Engineer: The target is a DUF4476 domain-containing protein from Pedobacter: MKGSFLFLGTILCLSSCIRIGSKKELVINSVPAASSSHLNLTAVSEEELFHIACFNNDTALVKIAVAKLTEQENLFHVACFNTQVTIRKIAVDKLKDESNLFHIAVFDKDAATRKLAVSKINNALHLNHIIANEQDGEIRKLAQNQLQQN

The starting design is a 72-residue minibinder: MEEKKEEIKEEVKELLEEIKEKLEGMGAEEAAESLKKIYKKYPNSNPEELLEHFKAIFEEYKEEFEEFVKKQ

Folding the sequences together gives this model.
Amino acid sequence: MKGSFLFLGTILCLSSCIRIGSKKELVINSVPAASSSHLNLTAVSEEELFHIACFNNDTALVKIAVAKLTEQENLFHVACFNTQVTIRKIAVDKLKDESNLFHIAVFDKDAATRKLAVSKINNALHLNHIIANEQDGEIRKLAQNQLQQN
Amino acid sequence: MEEKKEEIKEEVKELLEEIKEKLEGMGAEEAAESLKKIYKKYPNSNPEELLEHFKAIFEEYKEEFEEFVKKQ
């Protein structure tokens, strides 16, 4: 029994099967991830994307879901609370509100994530606060550069 | 079964409030408001999943909450 097969599908090999005629299309695509491109695009509401982002354990699928989120409130929740740095960074990269970015810049445990948030901040009050309080010297230097570039 | 779900929903509310209060105490008011808004926006989520989600958030912030209290 070709397990991955049952509901899976890709098999070109199976195309190698002698049985000519009709292929059991169903299995052919074998992207076991259920043709993840389709999952990401057509029938998935913002609410369903957010549910994936919060509760699914498949990191690759969660990354795709977060990349497709459009509501800033959902993105900010992911940026604040997702346990994986790489996923938080995807959300931070899509944030637009400086108040939310400033929150990430002050509170995220991961220095690279804070640095990403700082790189998107232009408000002088935010930048001065970061310069005064951030413990990471590279992040303070980035905030100083941002402040002086305009 | 329905009574069990109601008990879990109450647990979720209590945990949400605890996390929210601790975040506010740290000055993380935007994050506290985010939790409140998300809970209101998605009230029909599976309560067991919500409970697990908020427990994970609490554990992630647990050390920060304790560190903040010690500095007081």

What does the site look like?

Analyst: It is mostly helical and rich in aromatics, including the target's F50, H51, F55, F76, H77, F81, H103 and F107, with T83 and K109 in loops. The binder meets it mainly through helices 2 and 3. All structures and outcomes here are computed by a prediction model, not measured in an assay.

Engineer: The binder's N46 sits in a loop with no steady target contact. What's the verdict on N46Y?

Analyst: Very unfavourable, with far weaker predicted binding. The mutant has no reliable placement on the target. Contacts don't explain this, though asparagine may help shape the loop.

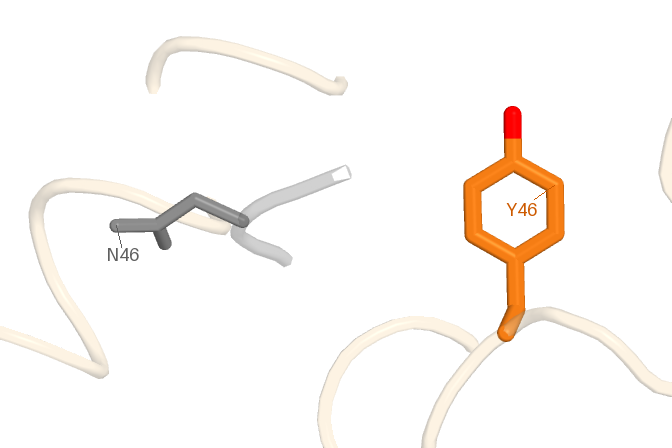
N46Y is laid onto the earlier pose with no target residue nearby; close-ups show old side chains gray, new ones orange and target residues blue. Dashes in these pictures mark polar contacts in a single prediction; the text counts only contacts that most of the models share.

Engineer: The binder's loop residue A28 touches the target's F107. Is A28L worth synthesizing for tighter binding?

Analyst: No, it is predicted to bind worse. Leucine reaches the target's H103 too, but the pose shifts and the binder's K41 loses its hydrogen bond to the target's N74. The extra bulk may push the binder out of position.

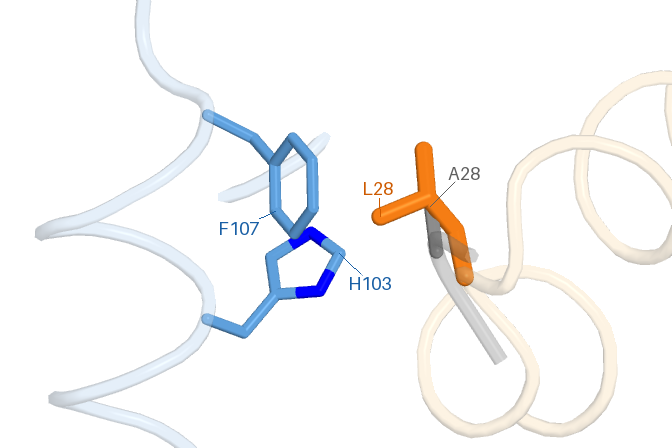
A28L is shown with the target's H103 and F107.

Engineer: The binder's E30 rests on the target's F76 and H103, E49 hydrogen-bonds to H51 and touches F55, and L50 grazes F55. Is my colleague right that E30L+E49D+L50A binds more poorly?

Analyst: Yes, far more poorly in the prediction, with no dependable pose. Shortening positions 49 and 50 may remove support around the target's H51 and F55, but no mutation is tested alone.

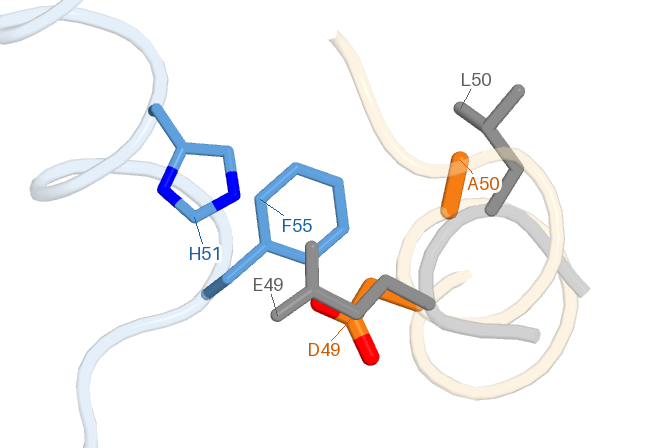
E49D and L50A are laid onto the earlier pose beside the target's H51 and F55.

Engineer: The binder's E29, in helix 2, has no lasting target contact. Does E29K hold on as well?

Analyst: Yes, and the prediction is better, so it becomes the running best. The pose shifts, yet lysine makes no steady contact either. The charge reversal may act indirectly on this glutamate-rich binder.

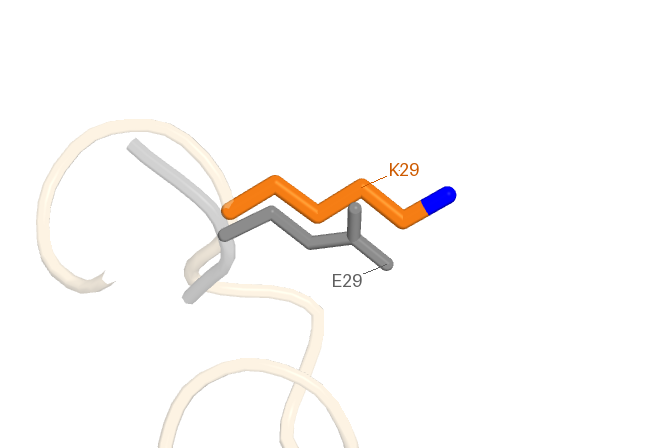
E29K is shown with no target residue close enough to draw.

Engineer: In helix 3, the binder's I57 lies against the target's F81. Is I57M predicted to be the better binder?

Analyst: No, predicted far worse, and its placement is uncertain. A compact, branched isoleucine probably fits against that ring better than a long, flexible methionine.

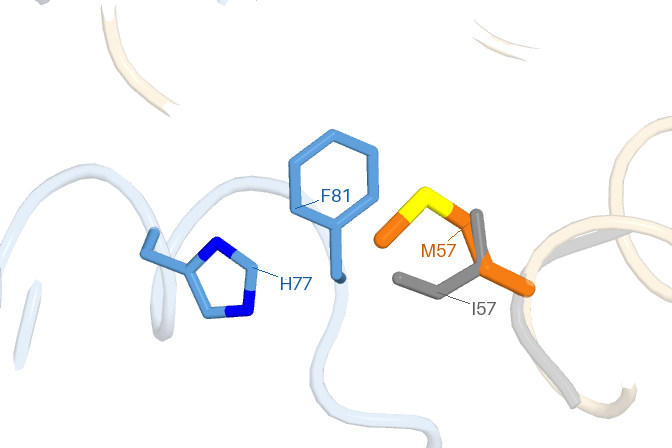
I57M is laid onto the earlier pose near the target's H77 and F81.

Engineer: The binder's E30 meets the target's F76 and H103, I38 meets F50 and H77, and H53 touches C54, F55 and H77, hydrogen-bonding to the last. How does E30L+I38F+H53Y rank?

Analyst: Above the running best in predicted binding, so all three carry forward. L30 lies against the target's F76 and S99, F38 adds C54 and F55, and Y53 keeps histidine's contacts. The pose shifts, and the binder's K41 loses salt bridges to the target's E71 and E73. Fuller nonpolar coverage plausibly outweighs that, though the credit can't be divided.

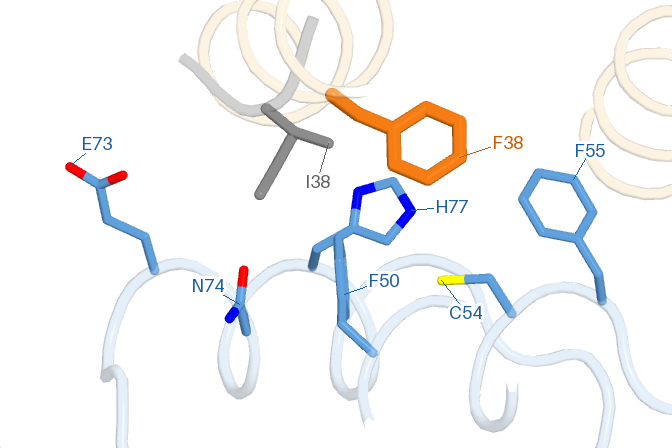
I38F is shown with the target's F50, C54, F55 and H77.

Engineer: The binder's L23 touches the target's F81, K41 touches F50 and hydrogen-bonds to N74, and Y42 meets F50 and H51, bonding to the H51 backbone. What's the verdict on L23Y+K41R+Y42H?

Analyst: Strongly unfavourable: predicted binding is far weaker, with no trustworthy pose. Tyrosine might crowd the target's F81, or the other mutations might upset the hydrogen bonds.

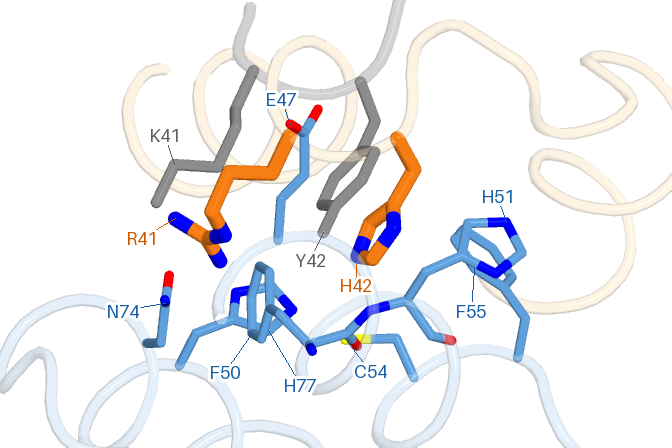
Y42H and K41R are laid onto the earlier pose near the target's F50, H51 and N74.

Engineer: The binder's S34, in helix 2, touches the target's F76, and Y42 still meets F50 and H51. Is S34W+Y42R worth making?

Analyst: No, it is expected to bind far worse, and no convincing complex emerges. Tryptophan may be too large for serine's space, but arginine could also be responsible.

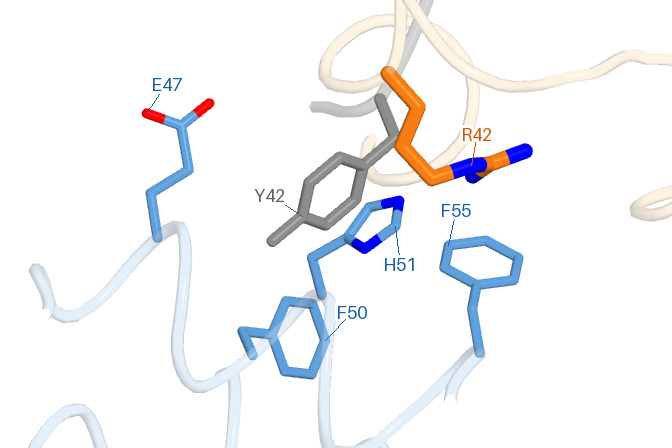
Y42R is laid onto the earlier pose beside the target's E47, F50, H51 and F55.

Engineer: The binder's G27 brushes the target's F107, Y42 bonds to the H51 backbone, and E60 touches T83 and holds K109 through a salt bridge and a backbone hydrogen bond. Is my colleague right that G27I+Y42F+E60S binds more poorly?

Analyst: Yes, the prediction is far poorer and the pose unresolved. Glycine permits loop shapes that isoleucine resists, which is one possible cause among these mutations.

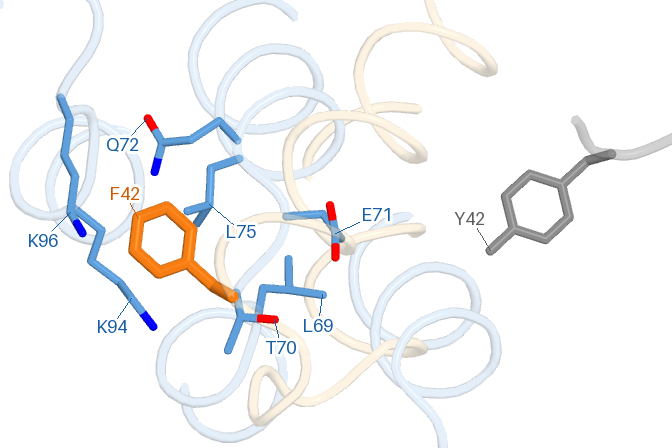
Y42F is laid onto the earlier pose, with target residues including L69, T70, E71 and Q72.

Engineer: The binder's E49 touches the target's F55, while Y53 covers C54, F55 and H77 and hydrogen-bonds to H77. Does E49M+Y53L hold on as well?

Analyst: No, far less well in the model, which can't place it reliably. Leucine has neither a ring nor a hydrogen-bonding group, so that loss is a plausible cause, although methionine may contribute.

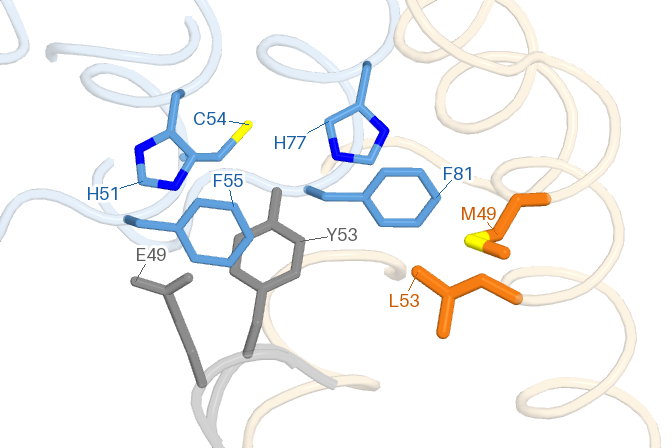
Y53L and E49M are laid onto the earlier pose near the target's H51, C54, F55 and H77.

Engineer: The binder's Y42 still meets the target's F50 and H51, and E60 meets T83 and K109. Is Y42T+E60N predicted to be the better binder?

Analyst: Yes, predicted better, and it becomes the running best. T42 only skims the target's F55. N60 gives up the salt bridge but keeps the T83 contact and the backbone hydrogen bond to K109. So neither the tyrosine nor that salt bridge appears essential, though the contacts don't explain the gain.

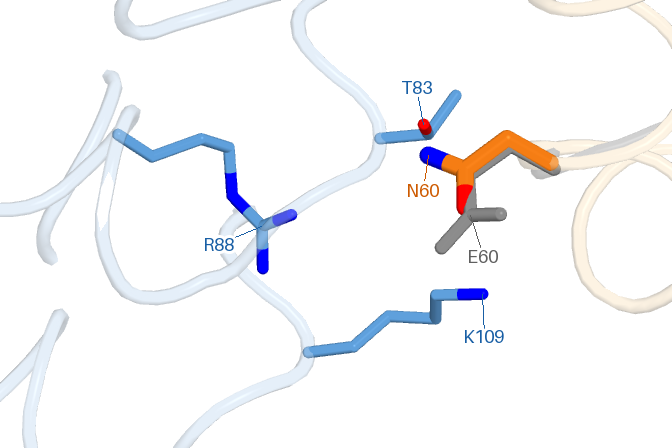
E60N is shown with the target's T83, R88 and K109.

Engineer: The binder's S34 touches the target's F76, and E64, in helix 3, just reaches K109. Where does S34L+E64H rank?

Analyst: Below the running best in predicted binding. L34 adds the target's E73, H77 and F81, and H64 touches K109 and hydrogen-bonds to the F107 backbone. However, the binder's L30 loses H103, and K41 trades F50 and N74 for a salt bridge to E73. As with tryptophan, bulk at 34 may displace its neighbours, though neither is tested alone.

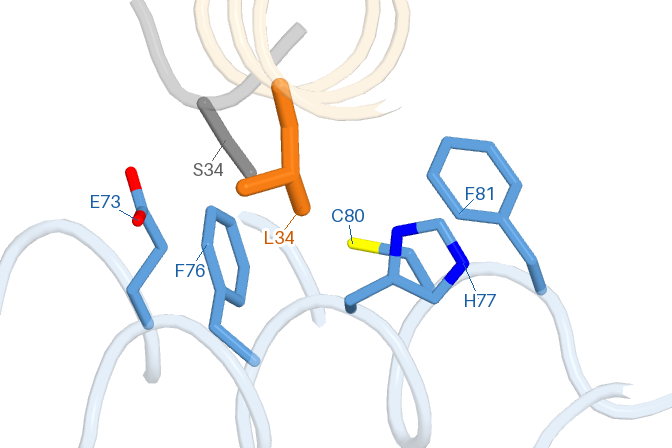
S34L is shown with the target's E73, F76, H77, C80 and F81.

Engineer: The binder's F38 covers the target's F50, C54, F55 and H77, and E49 hydrogen-bonds to H51 and touches F55. What's the verdict on F38H+E49Y?

Analyst: Very unfavourable, with much weaker modelled binding. H38 keeps those neighbours and gains a hydrogen bond to the target's H77, while Y49 touches H51 and F55 without glutamate's bond. The pose shifts. Burying a more polar ring may be costly, as may losing E49.

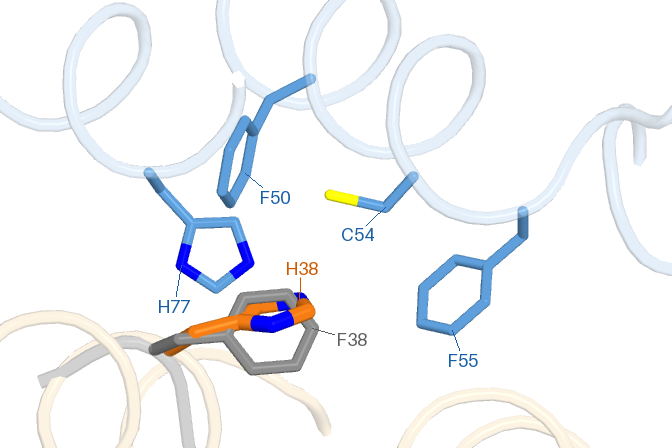
F38H is shown with the old binder laid onto the new pose, beside the target's F50, C54, F55 and H77.

Engineer: The binder's K70, late in helix 3, makes no steady target contact. Is K70A worth synthesizing?

Analyst: Probably not; predicted binding is about the same, so K70 stays. Alanine makes no steady contact either, and likely suits the helix just as well.

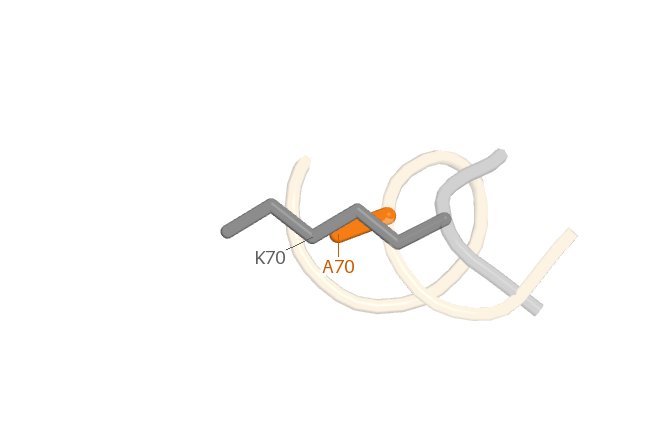
K70A is shown with no target residue in range.

Engineer: The binder's K37, in helix 2, grazes the target's E73, and N60 touches T83 and makes a backbone hydrogen bond with K109. Is my colleague right that K37R+N60E binds more poorly?

Analyst: Yes, according to the prediction. R37 still only grazes E73. E60 regains the salt bridge but loses asparagine's other contacts. The pose shifts, taking the binder's A31 off the target's F81 and K41 off F50. The salt bridge apparently can't offset those losses, whichever mutation causes them.

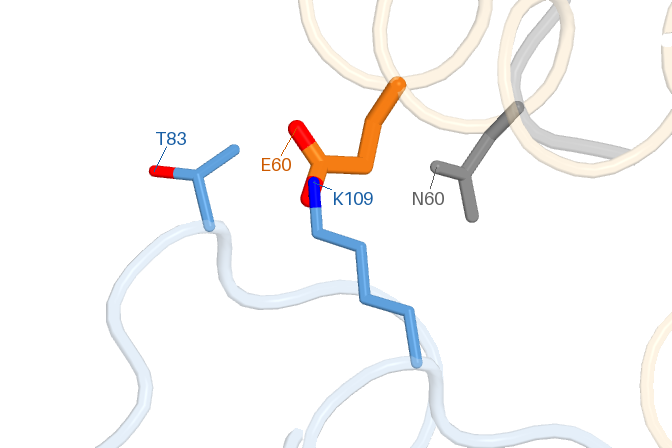
N60E is shown with the target's T83 and K109.

Engineer: The binder's L23 and L35 both lie against the target's F81, and A56 brushes T83. Does L23I+L35M+A56E hold on as well?

Analyst: No, it is predicted to hold far less well, with no settled pose. The fit around F81 may depend on side-chain shape, or the new charge near T83 may interfere.

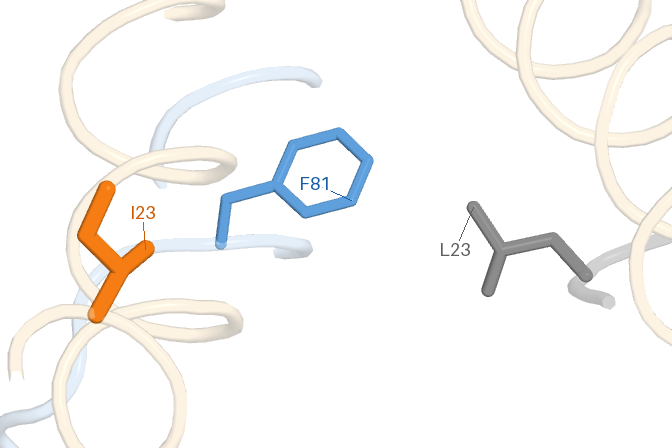
L23I is laid onto the earlier pose beside the target's F81.

Engineer: Which design is best overall?

Analyst: The one carrying E29K+E30L+I38F+Y42T+H53Y+E60N, with a confidently modelled interface and far better predicted binding than the start: MEEKKEEIKEEVKELLEEIKEKLEGMGAKLAAESLKKFYKKTPNSNPEELLEYFKAIFENYKEEFEEFVKKQ

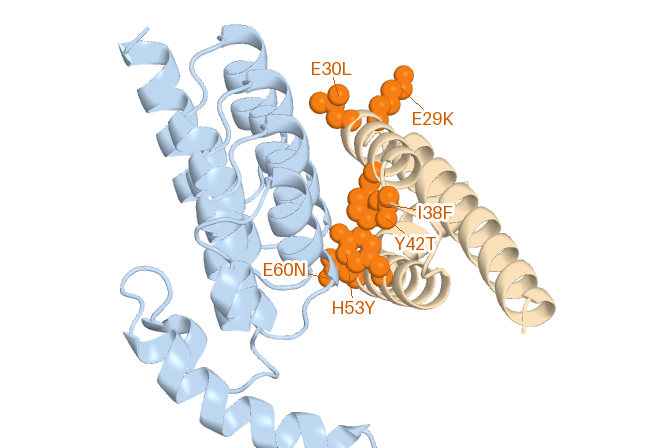
The final complex shows the target in pale blue, the binder in pale orange and the changed side chains as orange spheres.

Engineer: What does this target want from a binder?

Analyst: The predictions favor close nonpolar coverage of its rings. The binder's L23, A31, L35, I57 and Y61 surround the target's F81, aromatic F38 and Y53 cover C54, F55 and H77, and L30 meets F76 and H103. Hydrogen bonds link the binder's K41 to N74, E49 to H51, Y53 to H77, N60 to K109 and Y61 to the C80 backbone. Lysine at 29 is favored without a direct contact, and threonine at 42 alongside N60.

The predictions argue against leucine at 28, tyrosine at 46 and methionine at 57. Less certainly, because those mutations come in groups, they favor keeping 34 small, retaining E49 and leaving the leucines around the target's F81 alone.